# Tuning a nanobody against a DUF2188 domain

The target was a DUF2188 domain-containing protein from Alphaproteobacteria, with this sequence: MPRFEIIYSDEPTSRALSSDSVVARNRIDAADKAMAGLKYAQLQNGAKCYRVIDGHGMVVTRGPKDAARVDT

The starting binder was a nanobody (VHH): DVQLVESGGGLVQAGGSLRVSCAASGRTSNIKSMGWFRQAPGKEREFVAAIRLIGGSTYYADSVKGRFTISRDSAKNTVYLQMNSLKPEDTAVYYCAAAFTSNPANMRNLENIVYWGQGTQVTVSS

The predicted pose of the binder on its target:
């Protein structure tokens, strides 16, 4: 299964506050893992957003669309 | 995590030269390209130059091509921007940037930038 990098940040293009390397079936599975991890990242460093980066170093998914309404 | 530390900024007269450098430290194994952006007061942050850490291919903004040279240390994770023939319009805060793409032209898209430095001021007096 391919490997993805998940970047957690305050804003969609700001510097990484934390990151995670995950193995996932596809970008949709990777996005599900990113959403799950965002709650933890939010508690640890205040992250509000994620970007999913593929093996070519390109952002393939980002979220959440409603970052201002992420429950804590 | 990863830290990017810029150095070498300062005040220089128009027509002069200055070299800025950026060292990356921490968990750097995913970084494939590094480069420079700059931001003048009241303007948006703009791309300047980028280099692929392995292989050394480069990409430059048109406004600096022929005057600026980006290079890297053979020990990797350190990059330099040699700025020659400096003009007052080159005055800006220069930011180091790092990305996971191995194509330096892709650093023109801000969403592909994973790590940013704090910036170093370059001031070109007339």
């Amino acid at each position: 299964m391919p490997r993805f990098e998940i970047i957690y940040s305050d804003e969609p293009t700001s510097r990484a506050l934390s990151s995670d390397s995950v193995v996932a079936r596809n970008r949709i599975d990777a996005a599900d893992k990113a959403m799950a991890g965002l709650k933890y990242a939010q508690l640890q460093n205040g992250a509000k957003c994620y970007r999913v980066i593929d093996g070519h170093g390109m952002v393939v998914t980002r979220g959440p669309k409603d970052a201002a309404r992420v429950d804590t | 995590d990863v830290q990017l530390v810029e150095s070498g900024g300062g005040l220089v007269q128009a027509g002069g030269s200055l070299r800025v450098s950026c060292a990356a430290s921490g968990r750097t194994s995913n970084i494939k390209s590094m480069g420079w952006f700059r931001q003048a007061p009241g303007k948006e942050r703009e791309f300047v130059a980028a280099i692929r850490l392995i292989g050394g291919s480069t990409y430059y903004a048109d406004s600096v091509k022929g005057r600026f040279t980006i290079s890297r240390d053979s020990a990797k994770n350190t990059v330099y921007l040699q700025m020659n023939s400096l003009k007052p319009e080159d005055t800006a805060v220069y930011y180091c940037a790092a990305a996971f793409t191995s194509n330096p032209a892709n650093m023109r898209n801000l969403e592909n930038i994973v790590y940013w430095g704090q910036g170093t001021q370059v001031t070109v007096s007339s």

Residues are numbered sequentially along each chain, not by an antibody scheme. All structures and binding effects below came from computation, and none was measured in a laboratory.

The site on the target combined strand residues E5, I7, R51, I53 and R62 with loop residues T13 to A16 and H56 to V59. The nanobody met it mainly through CDR3, with framework W116 resting against target R15. Each step made substitutions in the current lead, the best design up to that point, and was compared with it.

## Step 1: N112I + Y115F

In CDR3, N112 lay against target M58, and Y115 grazed target A16. With both replaced, the binder was predicted to bind far more loosely. No reliable pose emerged. Each substitution removed a polar group, but their effects could not be separated.

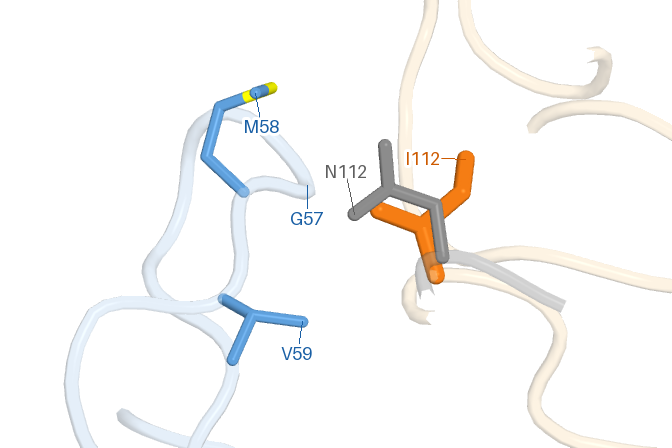
N112I near target G57, M58 and V59, with the old side chain gray, the new one orange and the target's residues blue. These views use one predicted model apiece and draw its polar contacts as dashes; the discussion ignores those that don't recur across predictions.

## Step 2: S33A

S33, in CDR1, had no lasting contact with the target. S33A brought essentially no change in computed affinity and was not kept. Alanine made no steady contact either, so the hydroxyl seemed dispensable.

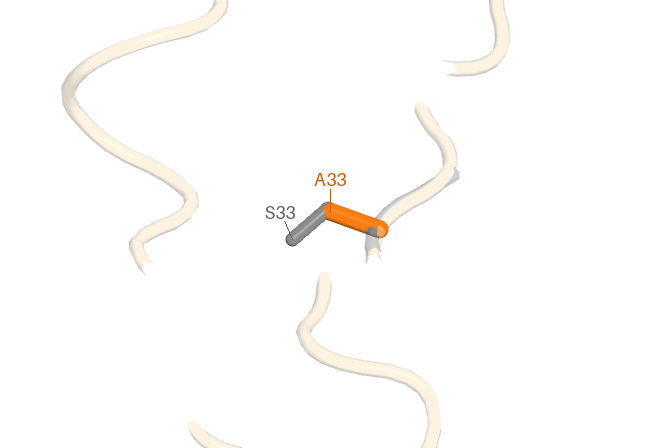
S33A, with no target residue close enough to draw.

## Step 3: T101Q

T101, in CDR3, sat against target G57. The T101Q variant was predicted to be much the weaker binder, and it could not be placed with confidence. Glycine lets a partner approach the backbone closely, perhaps leaving too little room for glutamine.

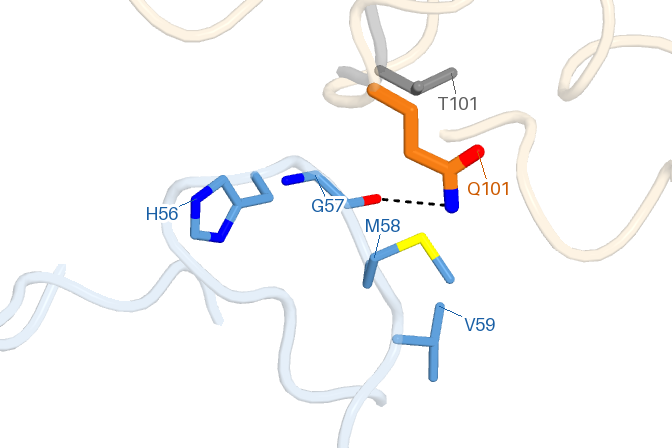
T101Q beside target H56, G57, M58 and V59.

## Step 4: T101R

The same threonine, against target G57, became arginine. Predicted binding decreased sharply, with no dependable pose. A neutral and a charged side chain had fared alike, which pointed to size more than charge.

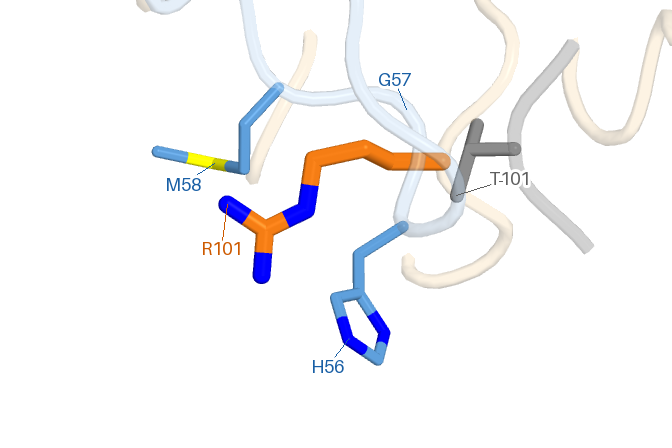
T101R beside target H56, G57 and M58.

## Step 5: Y115V

Y115 of CDR3 only brushed target A16. Y115V greatly weakened the modelled association and left the pose uncertain. So light a contact did not explain this, though the tyrosine may have supported the shape of CDR3.

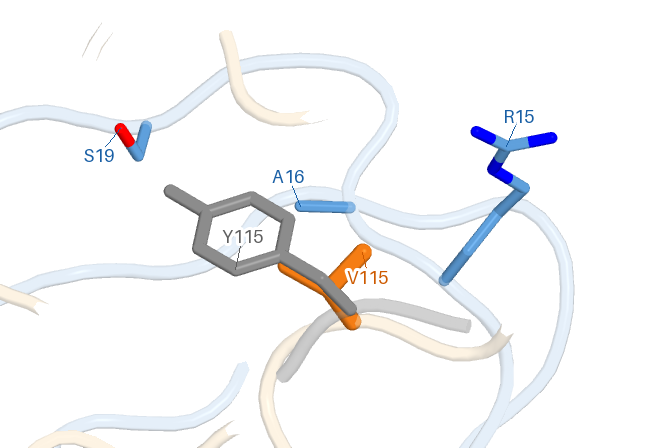
Y115V near target R15, A16 and S19.

## Step 6: N103D

N103, in CDR3, made no steady target contact. With N103D, the complex was expected to be more stable, and this variant became the current lead. D103 also stayed clear of the target, while binder W116 gained packing against target S14. The benefit was presumably indirect, perhaps through loop shape or attraction to this arginine-rich target.

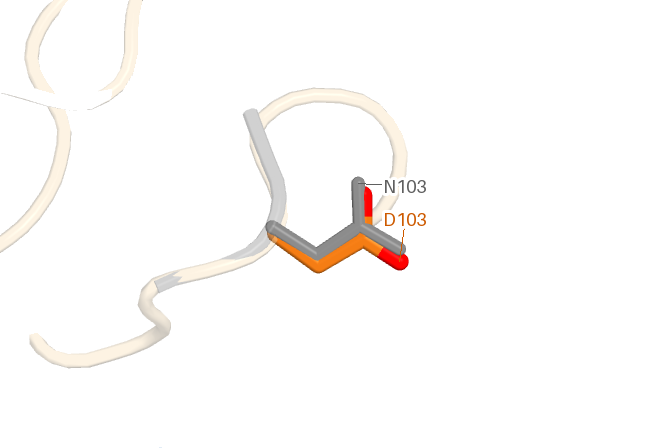
N103D, with no target residue close enough to draw.

## Step 7: T101L + V114Y

T101 touched target G57, while V114, also in CDR3, packed against target I7 and formed a backbone-to-backbone hydrogen bond with target A16. The double variant was predicted to bind much more loosely, and no trustworthy pose was found. Either larger side chain could have crowded the interface.

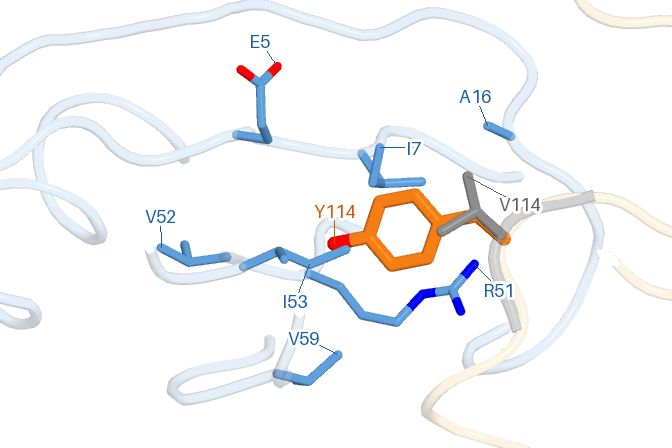
V114Y overlaid on the earlier design's pose, near target I7, A16, R51 and I53.

## Step 8: T101S

Serine replaced the threonine facing target G57. Computed affinity was about unchanged, and the lead kept T101. S101 still packed against the glycine, suggesting that a small hydroxyl side chain sufficed without threonine's methyl group.

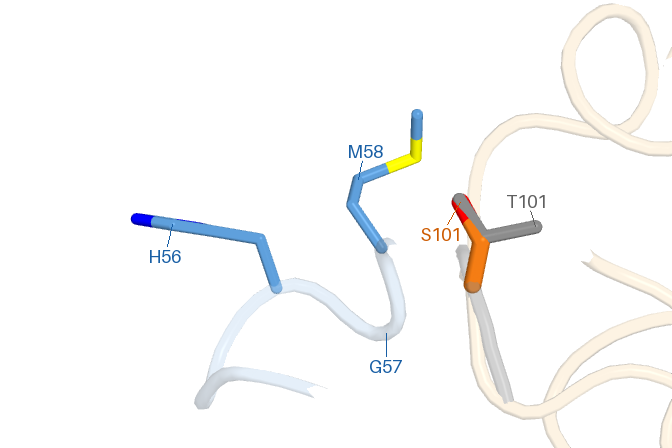
T101S beside target H56, G57 and M58.

## Step 9: E111L + V114L

E111, in CDR3, formed a salt bridge with target R62, packed against target V59 and made a backbone hydrogen bond to target R51. V114 met target I7 and A16. This variant was by far the weaker binder in the prediction.

The backbone bonds survived. L111 touched target T13 and R62 but gave up the salt bridge and the V59 contact, while L114 also reached target I53. Binder T101 and W116 lost their packing on target G57 and S14, respectively. The new nonpolar contacts apparently did not offset these losses.

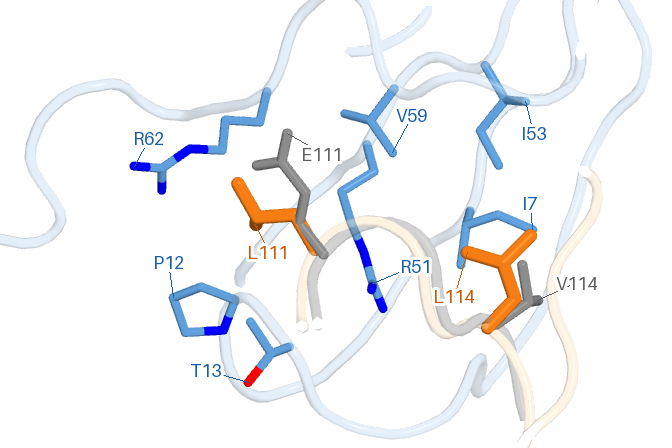
E111L + V114L among target I7, T13, R51, I53, V59 and R62.

## Step 10: E111D + V114I

These conservative substitutions altered E111, the partner of target R62, and V114, which rested on target I7. Predicted binding fell steeply. D111 kept its contacts with target R51 and V59 but lost the salt bridge, probably because aspartate was too short. I114 added packing on target I53, and binder V2 gained a backbone hydrogen bond to target R15. The missing salt bridge was a plausible cause, though not an isolated one.

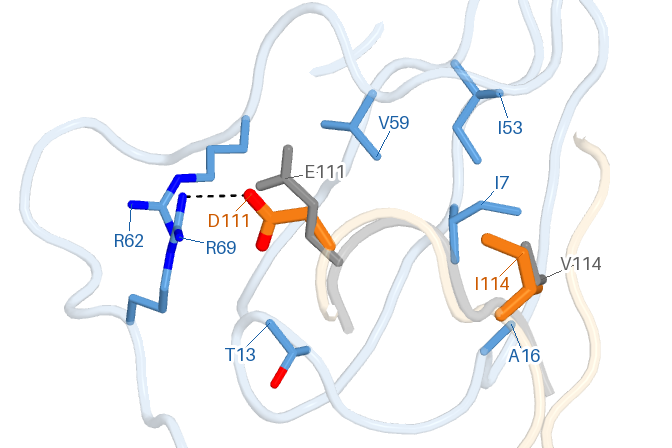
E111D + V114I among target I7, A16, I53, V59 and R62.

## Step 11: S102N + L110W

In CDR3, S102 skimmed target H56, and L110 leaned on target T13. The pair markedly weakened the predicted association. Both new residues kept those contacts, but binder W116 lost its packing on target S14 and a hydrogen bond that it made in the lead to the backbone of target T13. The bulky tryptophan may have shifted this target loop.

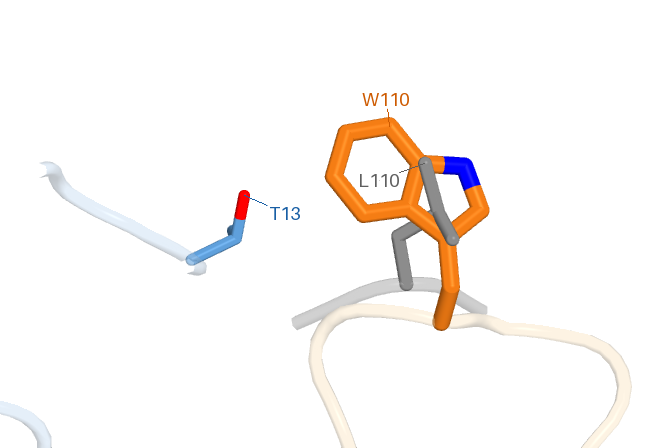
L110W beside target T13.

## Step 12: S102D + N106I

S102 lay just within reach of target H56, and N106, also in CDR3, packed against target M58. With these substitutions, the complex was expected to be more stable, and both joined N103D in the current lead.

D102 still only skimmed H56, and I106 packed against M58. Binder T101 gained a hydrogen bond to the backbone of target H56, while binder N112 stopped packing on M58. Isoleucine plausibly suited the nonpolar methionine better, but neither substitution could be credited alone.

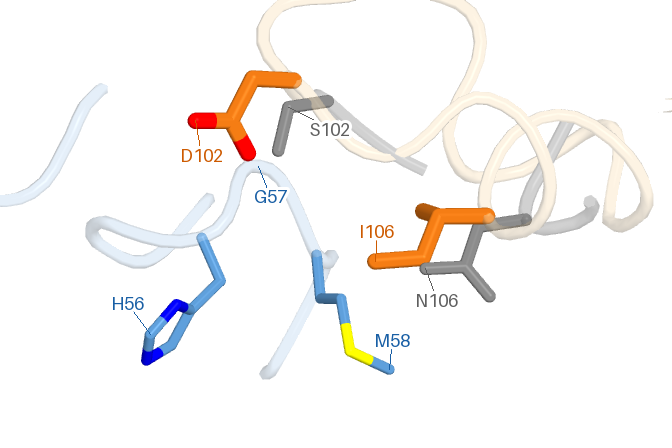
S102D + N106I near target H56, G57 and M58.

## Step 13: I113L

I113, in CDR3, used its backbone to hydrogen-bond to target R51. The I113L variant was predicted to bind far more loosely. That bond remained, but binder W116 lost its bond to the backbone of target T13 and gained a backbone bond to target R15. Binder framework residue R45 formed new bonds to T13. These exchanges did not clearly explain the loss, although isoleucine's branching near the backbone may have helped shape the loop.

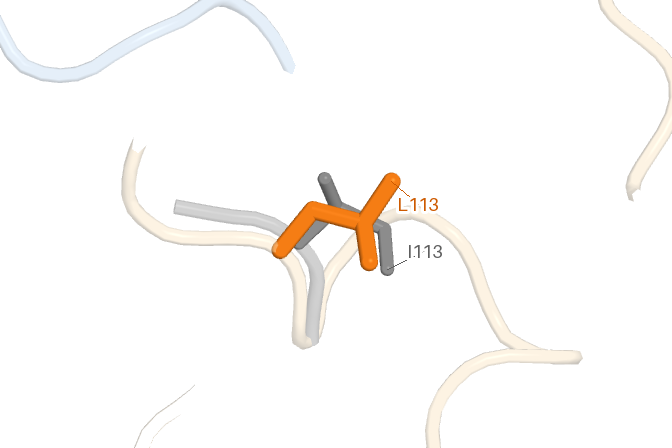
I113L, with no target residue close enough to draw.

## Step 14: F100H + N112M

In the lead, CDR3 residue F100 packed against target E5, I7 and I53, and N112 hydrogen-bonded to the backbone of target V59. The variant showed a large loss in computed affinity and had no reliable pose. Histidine's polar ring may have suited the isoleucines poorly, and methionine lacked asparagine's hydrogen-bonding amide.

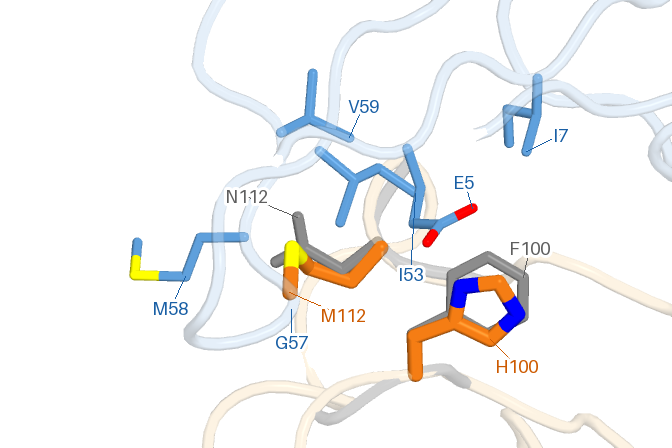
F100H + N112M overlaid on the earlier design's pose, near target E5, I7, I53, M58 and V59.

## Step 15: F100Y + V114E

F100 and V114 both packed against target I7, on the strands' hydrophobic patch. This variant was predicted to be a much weaker binder, and its placement was uncertain. Burying a hydroxyl or a carboxylate there would probably be costly, but the blame could not be divided.

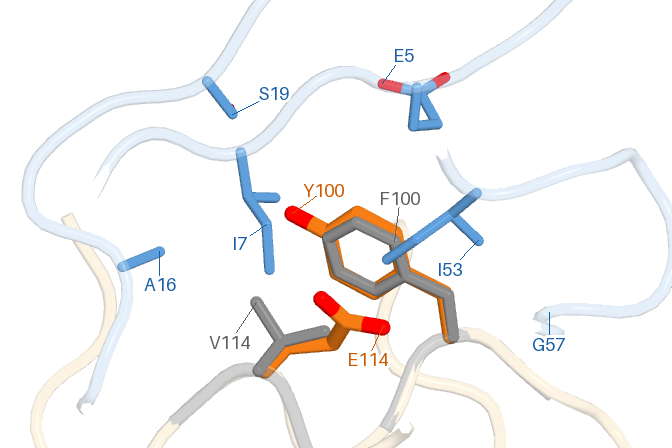
F100Y + V114E overlaid on the earlier design's pose, near target E5, I7, A16 and I53.

## Step 16: N30S + F100L

N30, in CDR1, grazed target E5, while F100 spanned target E5, I7 and I53. Predicted binding decreased. S30 made no steady contact, and L100 kept E5 and I53 but missed I7. The loss was milder than in the other variants at position 100, consistent with leucine staying nonpolar while covering less surface, though the accompanying substitutions differed.

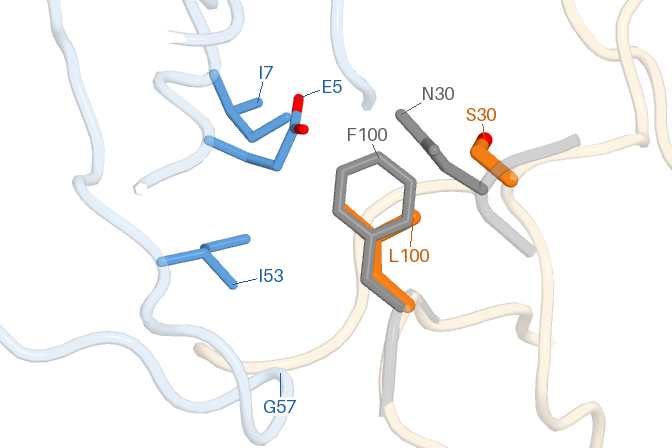
N30S + F100L near target E5, I7, I53 and G57.

## Step 17: T101N

T101 packed against target G57 and hydrogen-bonded to the backbone of target H56. T101N severely weakened the modelled association, leaving no convincing pose. Even asparagine seemed too large or wrongly shaped for a spot where serine had fitted.

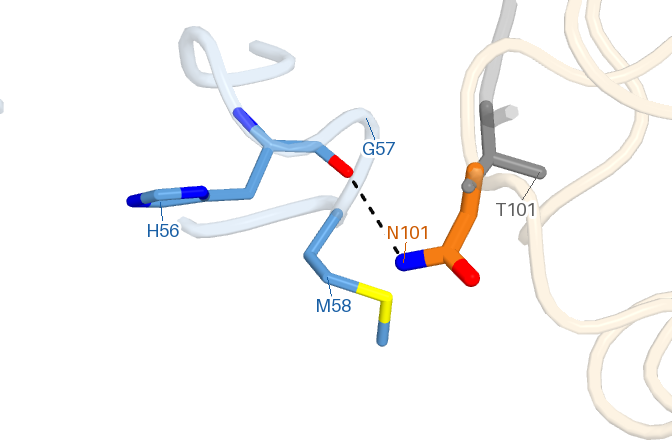
T101N beside target H56, G57 and M58.

## Step 18: L110N + E111Q

L110 packed against target T13, and E111 paired with the charge of target R62. With both replaced, the complex was expected to be far less stable. N110 only grazed target T13 and R51. Q111 kept its contacts with target R51 and V59, but a hydrogen bond to R62 replaced the salt bridge. Reduced packing and lost charge could both have contributed.

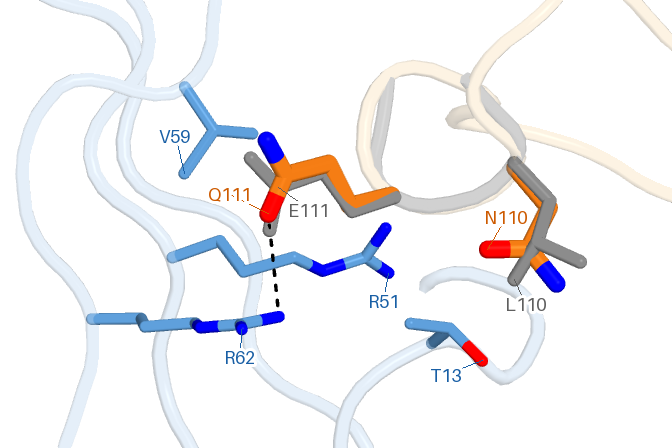
L110N + E111Q among target T13, R51, V59 and R62.

## The resulting design

The best design overall carried S102D + N103D + N106I: DVQLVESGGGLVQAGGSLRVSCAASGRTSNIKSMGWFRQAPGKEREFVAAIRLIGGSTYYADSVKGRFTISRDSAKNTVYLQMNSLKPEDTAVYYCAAAFTDDPAIMRNLENIVYWGQGTQVTVSS

It was predicted to bind far better than the starting nanobody, with a confidently modelled interface.

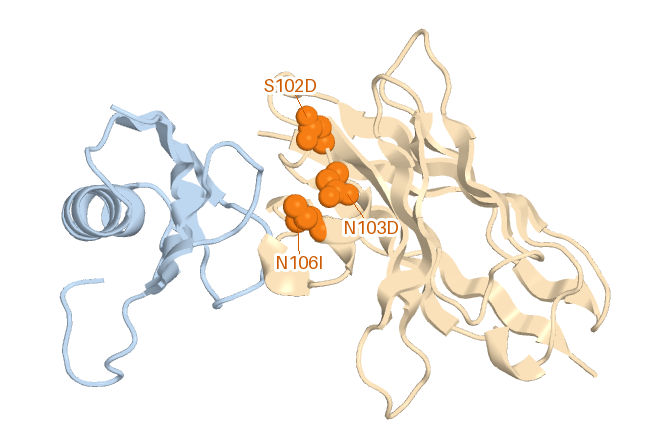
The whole final complex, with the target pale blue, the binder pale orange and the side chains that differ from the start as orange spheres.

## What this target wants from a binder

The predictions favored nonpolar side chains at binder F100 and V114, over the target's I7 and I53 patch, and a medium-sized one at L110, against target T13. They favored glutamate at binder position 111, with the length and charge to pair with target R62. These preferences, like that for N112 bonding to the backbone of target V59, rested on paired substitutions.

Single substitutions gave firmer evidence. Binder position 101 called for threonine or serine against target G57, while I113 and Y115 were best retained despite their modest direct contacts. Backbone bonds to target R51 and A16, together with binder W116 against the target's T13 to R15 loop, completed the core.

Predicted gains came at the edge of that core, from aspartate at binder position 103 and from aspartate at 102 combined with isoleucine at 106, facing target M58. The predictions argued against larger side chains at 101, polar groups over the hydrophobic patch and giving up the salt bridge to target R62.